Editing a minibinder against inositol monophosphatase

The target is inositol monophosphatase from Listeriaceae.

Target sequence: MGLEKIDQLAREWLEEAGNRIFMALEQANIEVEAKSDRNDLVTNVDKSTERYFAEKIAENFPEHRLLGEEGYGEEITSLEGIVWVLDPIDGTVNFVEQKRNFAISLGIYQEGVGELAYIYDIVGGEFYFAKRGEGAFVNDVEIPKLAKNNKLEDSLVIINTASVRKFPHMLPVIQAARGLRLYGAATLEYMAVATGRADAYVSANLSPWDIGAGKIIAEEVGAIVTRVDGSEMLITEKGDSFVASPGVHAEILRDYSR

Starting binder sequence: MSSLQYARRKLLRQLRRLRKVLEASSELSEEEREVLEFVEEAIAALSAPDFPEEPEVYFEYNYGFRRAIRKNPSLRKRMKYRRRR

Folding the sequences together gives this model.
Amino acid sequence: MGLEKIDQLAREWLEEAGNRIFMALEQANIEVEAKSDRNDLVTNVDKSTERYFAEKIAENFPEHRLLGEEGYGEEITSLEGIVWVLDPIDGTVNFVEQKRNFAISLGIYQEGVGELAYIYDIVGGEFYFAKRGEGAFVNDVEIPKLAKNNKLEDSLVIINTASVRKFPHMLPVIQAARGLRLYGAATLEYMAVATGRADAYVSANLSPWDIGAGKIIAEEVGAIVTRVDGSEMLITEKGDSFVASPGVHAEILRDYSR
Amino acid sequence: MSSLQYARRKLLRQLRRLRKVLEASSELSEEEREVLEFVEEAIAALSAPDFPEEPEVYFEYNYGFRRAIRKNPSLRKRMKYRRRR
């Protein structure tokens, strides 16, 4: 049972899932439901997509486990064995309201180590991939390693209002940066940092499936991924997230943390 | 603009970038010439005013584009992800 077979099938399943999601957008077959509050949405498409992966994994890899936002997998307290970490539609508000700027996020962990990662921006036509130790790619084109010496004053940062409320010292970070960007989907914000289109992303609270793929891809290009205070981030724990190019990460921690 | 129209425009940009890379080469392998033929066909189709408003046609060209890059290591080396700010 090798990573090559997992990679082959994951790509096939992501392609099919992407086709189904896009067809749902074009047919206006989206049923929307609020979860914890009016801005925390789920749709029939999120649910059917996660079910699709759950069924395919069970058919082809009966000993693998699925950790997914919609609960079609097991409740997982450890990453023993092979675990598929899935967010079927990251950016559900964007999916509902904009019909773009959302993605499927899939991370494959073996014995707690991130081995494969995929983020599929379906409408944007960008398929992100990483294999541990082999770099990261978009549409199979290599993403360059991040510069190590970028400065906050020349940086674009992604820090929303919830993050400033929880971490008030992020407001001076925004003020010192060249500009602020907000994309509304955690995985796409991770990819903005991984590709160098932004230099930092801070989030007040992300779940395992929000970071499962993005952390792997970002680290493969040299991004630093931590909690806001610089401590280690375990993907099994919901919590705050701070991803940045090395120089900007260090500068924010050194000069703006409290 | 519909999600299909948006996706179509994004793919066109990527195809034109790939064509530019291929045209900059002084000599193309047989496989690269086949990619250029595909790219030219795809650009013509996707830019046509009568392009079918069917997602399946878009997905065939999108898959072809990604496959062409995946199967051609020299193209993967020459195409770089472009940053936008």

Every structure and every effect on binding described here is a computed prediction rather than a measurement.

1. Q: Is predicted binding increased, decreased or unchanged by the binder edit K80R? A: Greatly increased, and this variant replaces the starting design as the reference for further edits. Lysine and arginine alike only graze target Val141 from this loop position, so local contacts do not explain the gain. Elsewhere, binder Phe59 meets target Met23 and binder Asn62 hydrogen-bonds to target Tyr120, while binder Ser3 and Ile69 lose contact with target Phe22 and Val141, respectively.

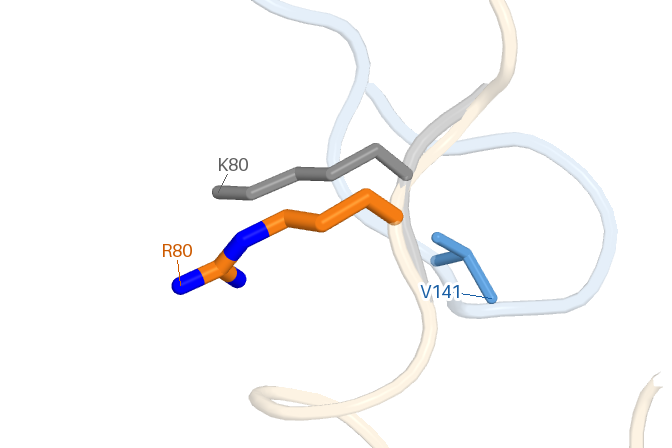
K80R beside target Val141, with the old side chain gray, the new one orange and the target blue. Only one of the repeated predictions is pictured each time, with dashes for its possible hydrogen bonds; a bond that most other predictions lack is treated as absent in the text.

2. Q: Is modelled binding better after R84D, or not? A: It is worse, so the reference keeps Arg84. This loop residue lies at the edge of target Arg197, and the negatively charged aspartate forms no salt bridge there. Binder Ile69 regains target Val141, but the hydrogen bond from binder Asn62 to target Tyr120 disappears, which may contribute to the decline.

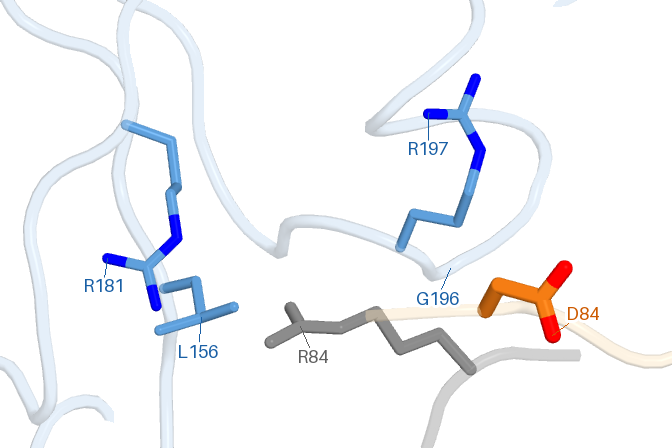
R84D with target Leu156, Arg181, Gly196 and Arg197.

3. Q: Would F65R be a predicted gain or loss for binding? A: A large loss, and the edit is dropped. Binder Phe65, in helix 3, rests against target Asn139. With arginine, the binder cannot be placed reliably, so its new contacts are unknown. A flexible, charged side chain may be a poor substitute for a ring that supports local packing.

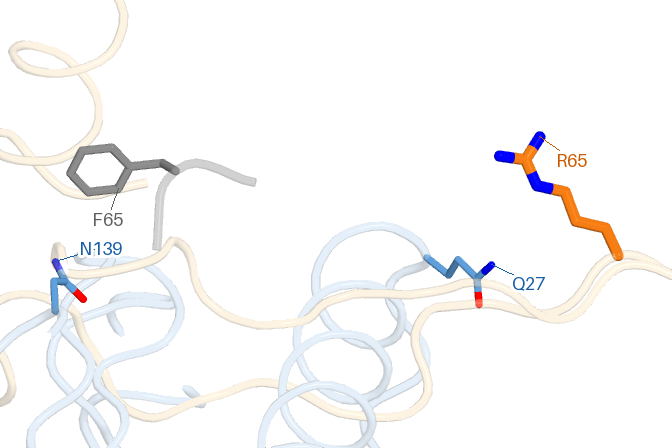
F65R laid onto the earlier design's pose, with target Gln27 and Asn139.

4. Q: What does A7V do to the binder's expected affinity? A: Lowers it sharply, so Ala7 stays. This helix 1 alanine sits against target Phe22, and the valine variant has no dependable binding arrangement. The spot may be too tight for a branched side chain, and valine is also less suited to helices.

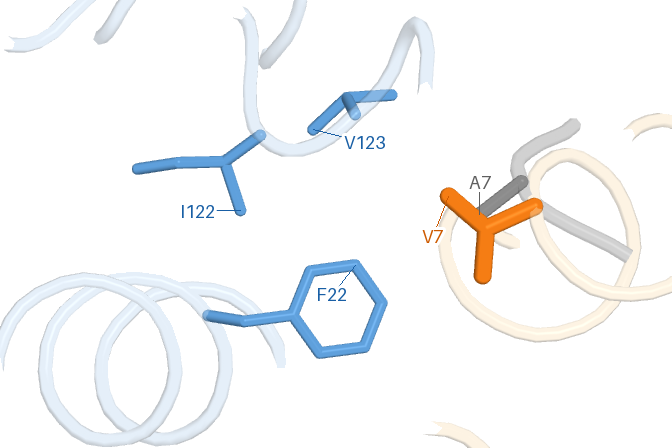
A7V with target Phe22, Ile122 and Val123.

5. Q: Is R84K neutral as far as predicted binding goes? A: No, it is detrimental, and the reference stands. Like arginine, lysine only skims target Arg197, but binder Phe59 loses target Met23 and binder Asn62 loses its bond to target Tyr120. Since lysine and aspartate both fall short, positive charge alone seems insufficient, though the local contacts do not show why arginine is preferred.

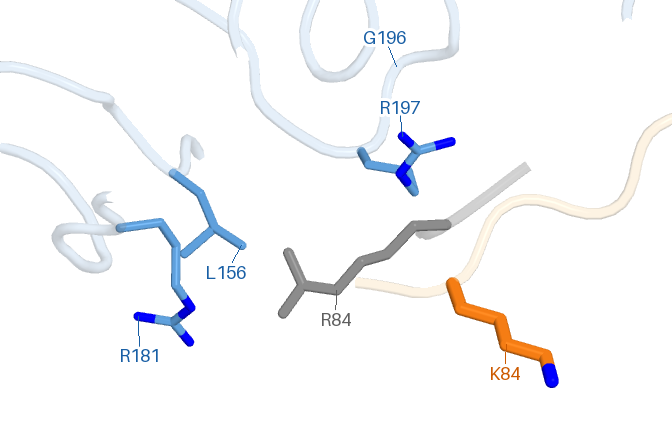
R84K with target Leu156, Arg181, Gly196 and Arg197.

6. Q: Does K10R leave computed binding increased, decreased or unchanged? A: Greatly decreased, so Lys10 is kept. In helix 1, the lysine lies against target Gly124. Arginine keeps that contact, adding a hydrogen bond to the glycine's backbone and a salt bridge to target Glu126. However, binder Leu4 and Asn62 lose their hydrogen bonds to target Glu26 and Tyr120, and binder Phe59 leaves target Met23. Accommodating the new bonds may cost more elsewhere than they return.

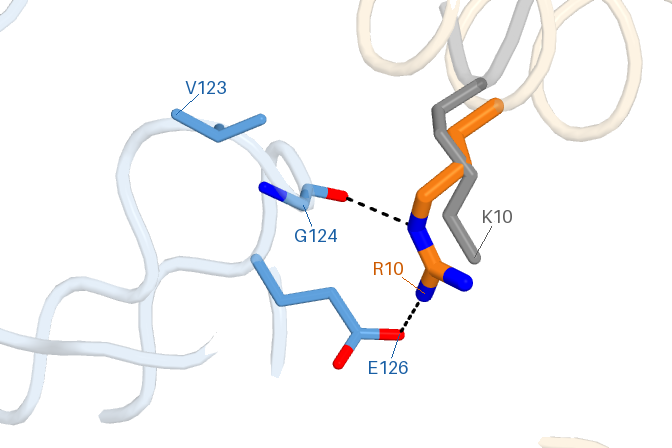
K10R with target Val123, Gly124 and Glu126.

7. Q: Is binding predicted to be better after R9L? A: No, it is far worse, and the edit is discarded. Binder Arg9, in helix 1, has no consistent partner on the target, yet leucine leaves the binder's placement uncertain. Contacts do not explain this; an effect on the binder's own fold is one possibility.

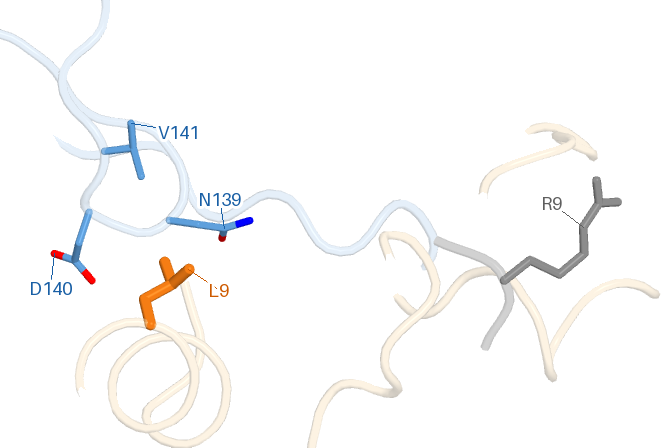
R9L laid onto the earlier design's pose, with target Asn139, Asp140 and Val141.

8. Q: Would N62W be a gain or a loss for modelled binding? A: A gain, and the reference becomes K80R/N62W. In helix 3, Asn62 offers only a hydrogen bond to target Tyr120. Tryptophan preserves a bond there and spreads its ring over target Tyr120, Gly125 and Asn139. Binder Tyr63 also engages target Asn19. This broader fit plausibly outweighs the costs: binder Phe59, Phe65 and Arg66 lose some packing, and Arg66 nears the similarly charged target Arg11.

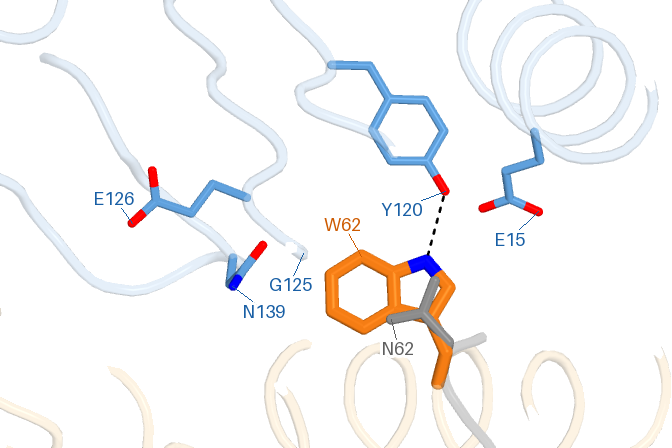
N62W with target Glu15, Tyr120, Gly125, Glu126 and Asn139.

9. Q: What does Y63R do to predicted affinity? A: Nothing meaningful, so the reference retains Tyr63. This helix 3 tyrosine touches target Glu15 and Asn19, hydrogen-bonding to both, in the glutamate's case through its backbone. Arginine gives up Asn19 but forms a salt bridge with Glu15, while binder Phe65 and Arg66 return to target Asn139. The exchange appears to be even.

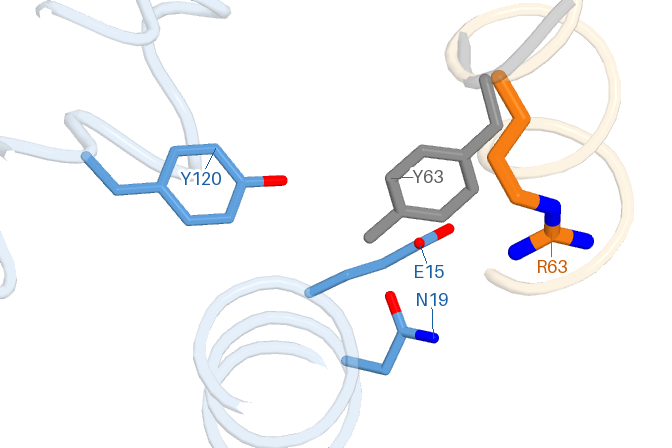
Y63R with target Glu15, Asn19 and Tyr120.

10. Q: Is I69M a neutral change for computed binding? A: No, it is beneficial, and the reference becomes K80R/N62W/I69M. Ile69, in helix 3, leans on target Asp140, whereas methionine only brushes target Asn139, Asp140 and Val141. Binder Arg66 switches its salt bridge from target Glu15 to Asp140, binder Phe65 regains target Asn139, and binder Arg70 draws away from target Asp140 and Arg11. The benefit may come from this rearrangement of neighbors, including less charge repulsion.

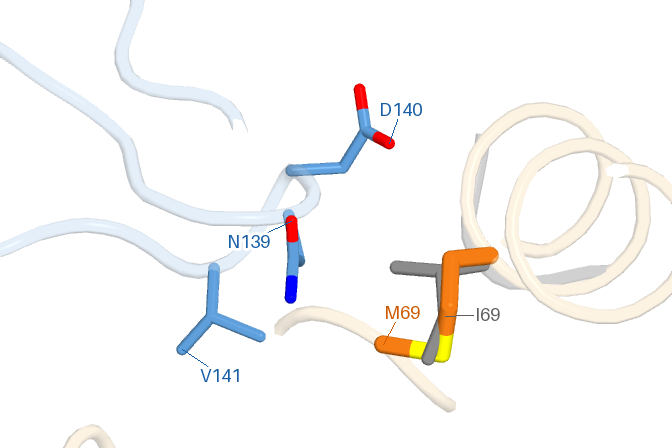
I69M with target Asn139, Asp140 and Val141.

11. Q: Is expected binding increased, decreased or unchanged with W62Y? A: Decreased, so Trp62 remains. Tyrosine still covers target Tyr120, Gly125 and Asn139, but its hydrogen bond goes to Asn139, leaving binder Tyr63 to bond with Tyr120. Binder Tyr58 loses target Phe22, binder Arg66 swings back to target Glu15, and binder Arg70 again approaches target Arg11. Tryptophan outperforms both asparagine and tyrosine, perhaps because it combines a broad ring with its own bond to target Tyr120.

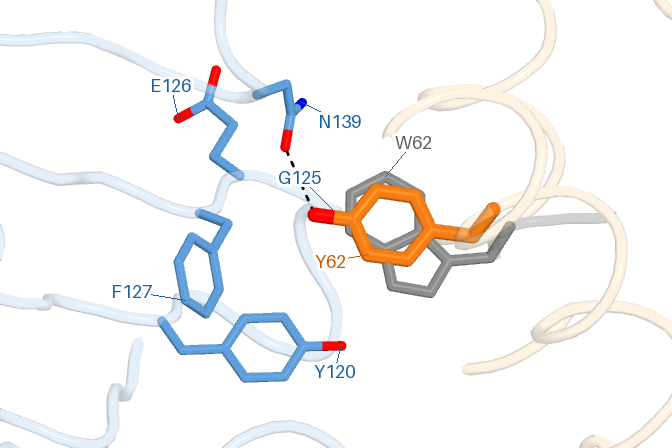
W62Y with target Tyr120, Gly125, Glu126, Phe127 and Asn139.

12. Q: Would R80W be a gain or a loss for predicted binding? A: Neither, and Arg80 stays. Where arginine hardly reaches target Val141, tryptophan lies across target Val141, Ile143, Pro144 and Thr195, and binder Arg76 and Lys77 engage target Glu142. In return, binder Tyr81 loses target Val138 and Thr195, binder Arg76 leaves target Asp140, and binder Arg70 nears target Arg11. The new contacts seem merely to offset these costs.

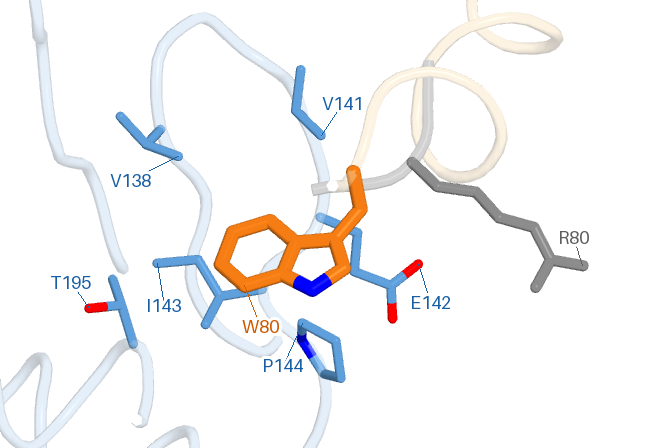
R80W with target Val138, Val141, Glu142, Ile143, Pro144 and Thr195.

13. Q: What does F59L do to modelled affinity? A: It holds about steady, and the reference keeps Phe59. From helix 3, the ring spans target Asn19, Phe22 and Met23. Leucine reaches only Asn19, while binder Ala7 picks up target Val123. The ring's full reach appears dispensable, perhaps because other binder residues also cover this hydrophobic patch.

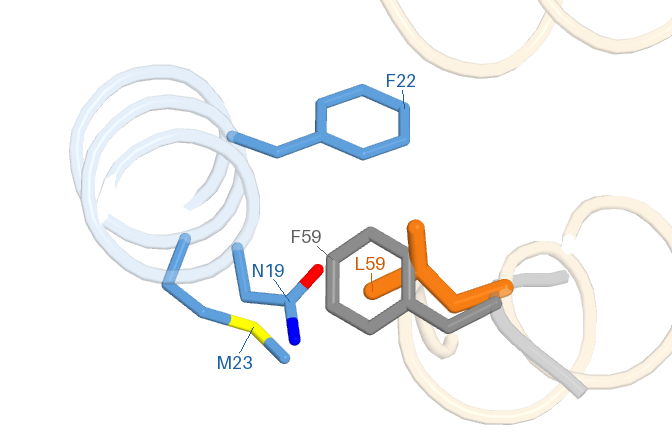
F59L with target Asn19, Phe22 and Met23.

14. Q: Is Y63H neutral for expected binding? A: Yes, essentially, so it is not carried forward. Like tyrosine, histidine hydrogen-bonds to target Glu15 and Asn19, though it nestles only against Glu15. Binder Arg70 and Arg85 also come up against target Arg11 and Arg197, respectively. Position 63 seems to accept various hydrogen-bond donors that reach target Glu15.

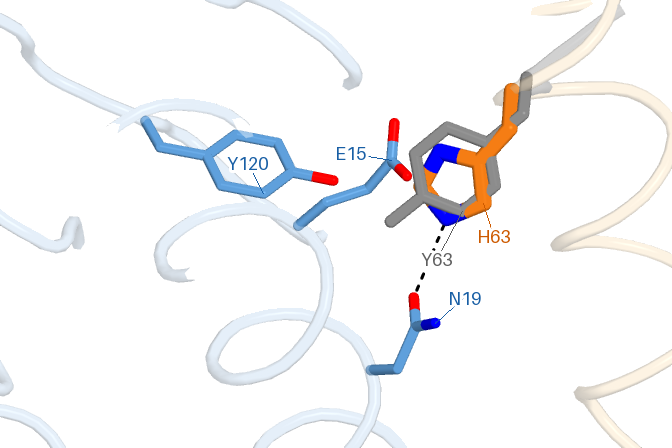
Y63H with target Glu15, Asn19 and Tyr120.

15. Q: Is predicted binding increased, decreased or unchanged after Y6E? A: Greatly decreased, and Tyr6 is retained. In helix 1, its ring rests on target Arg100 and Val123. Glutamate makes no lasting target contact, even with that oppositely charged arginine. The binder shifts, and its Glu56, Tyr58 and Phe65 lose target Met23, Phe22 and Asn139, respectively. The ring probably helps hold the whole binder in position.

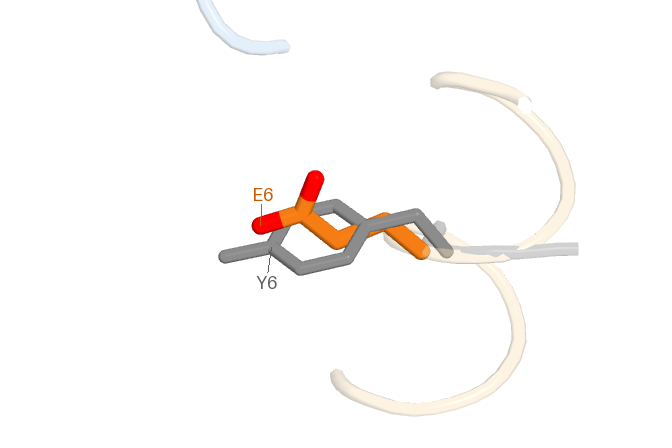
Y6E, with the old binder laid onto the new pose and no target residue close enough to be drawn.

The best design is K80R/N62W/I69M, with a confidently modelled interface and far better predicted binding than the start.

Final binder sequence: MSSLQYARRKLLRQLRRLRKVLEASSELSEEEREVLEFVEEAIAALSAPDFPEEPEVYFEYWYGFRRAMRKNPSLRKRMRYRRRR

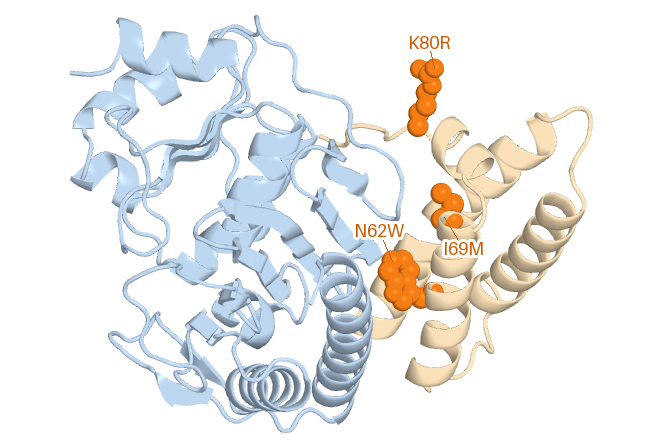
The final complex, with the target pale blue, the binder pale orange and the side chains that differ from the start as orange spheres.

The predictions favor an interface carried by binder helices 1 and 3. In helix 1, they favor the ring of Tyr6 against target Arg100 and Val123, a small Ala7 against target Phe22, and Lys10 beside target Gly124. In helix 3, they favor Trp62 covering and bonding to target Tyr120, Phe65 by target Asn139, and flexible methionine at 69. There is latitude at binder position 59 (phenylalanine or leucine) and 63 (tyrosine, histidine or arginine).

In the binder's tail, Tyr81 bonds to target Arg197, position 80 prefers arginine to lysine and tolerates tryptophan, and position 84 prefers arginine to lysine or aspartate. The predictions weigh most heavily against replacing the rings at binder positions 6 and 65 with charged residues, enlarging Ala7 to valine or Lys10 to arginine, and swapping Arg9 for leucine, even though Arg9 makes no steady contact with the target.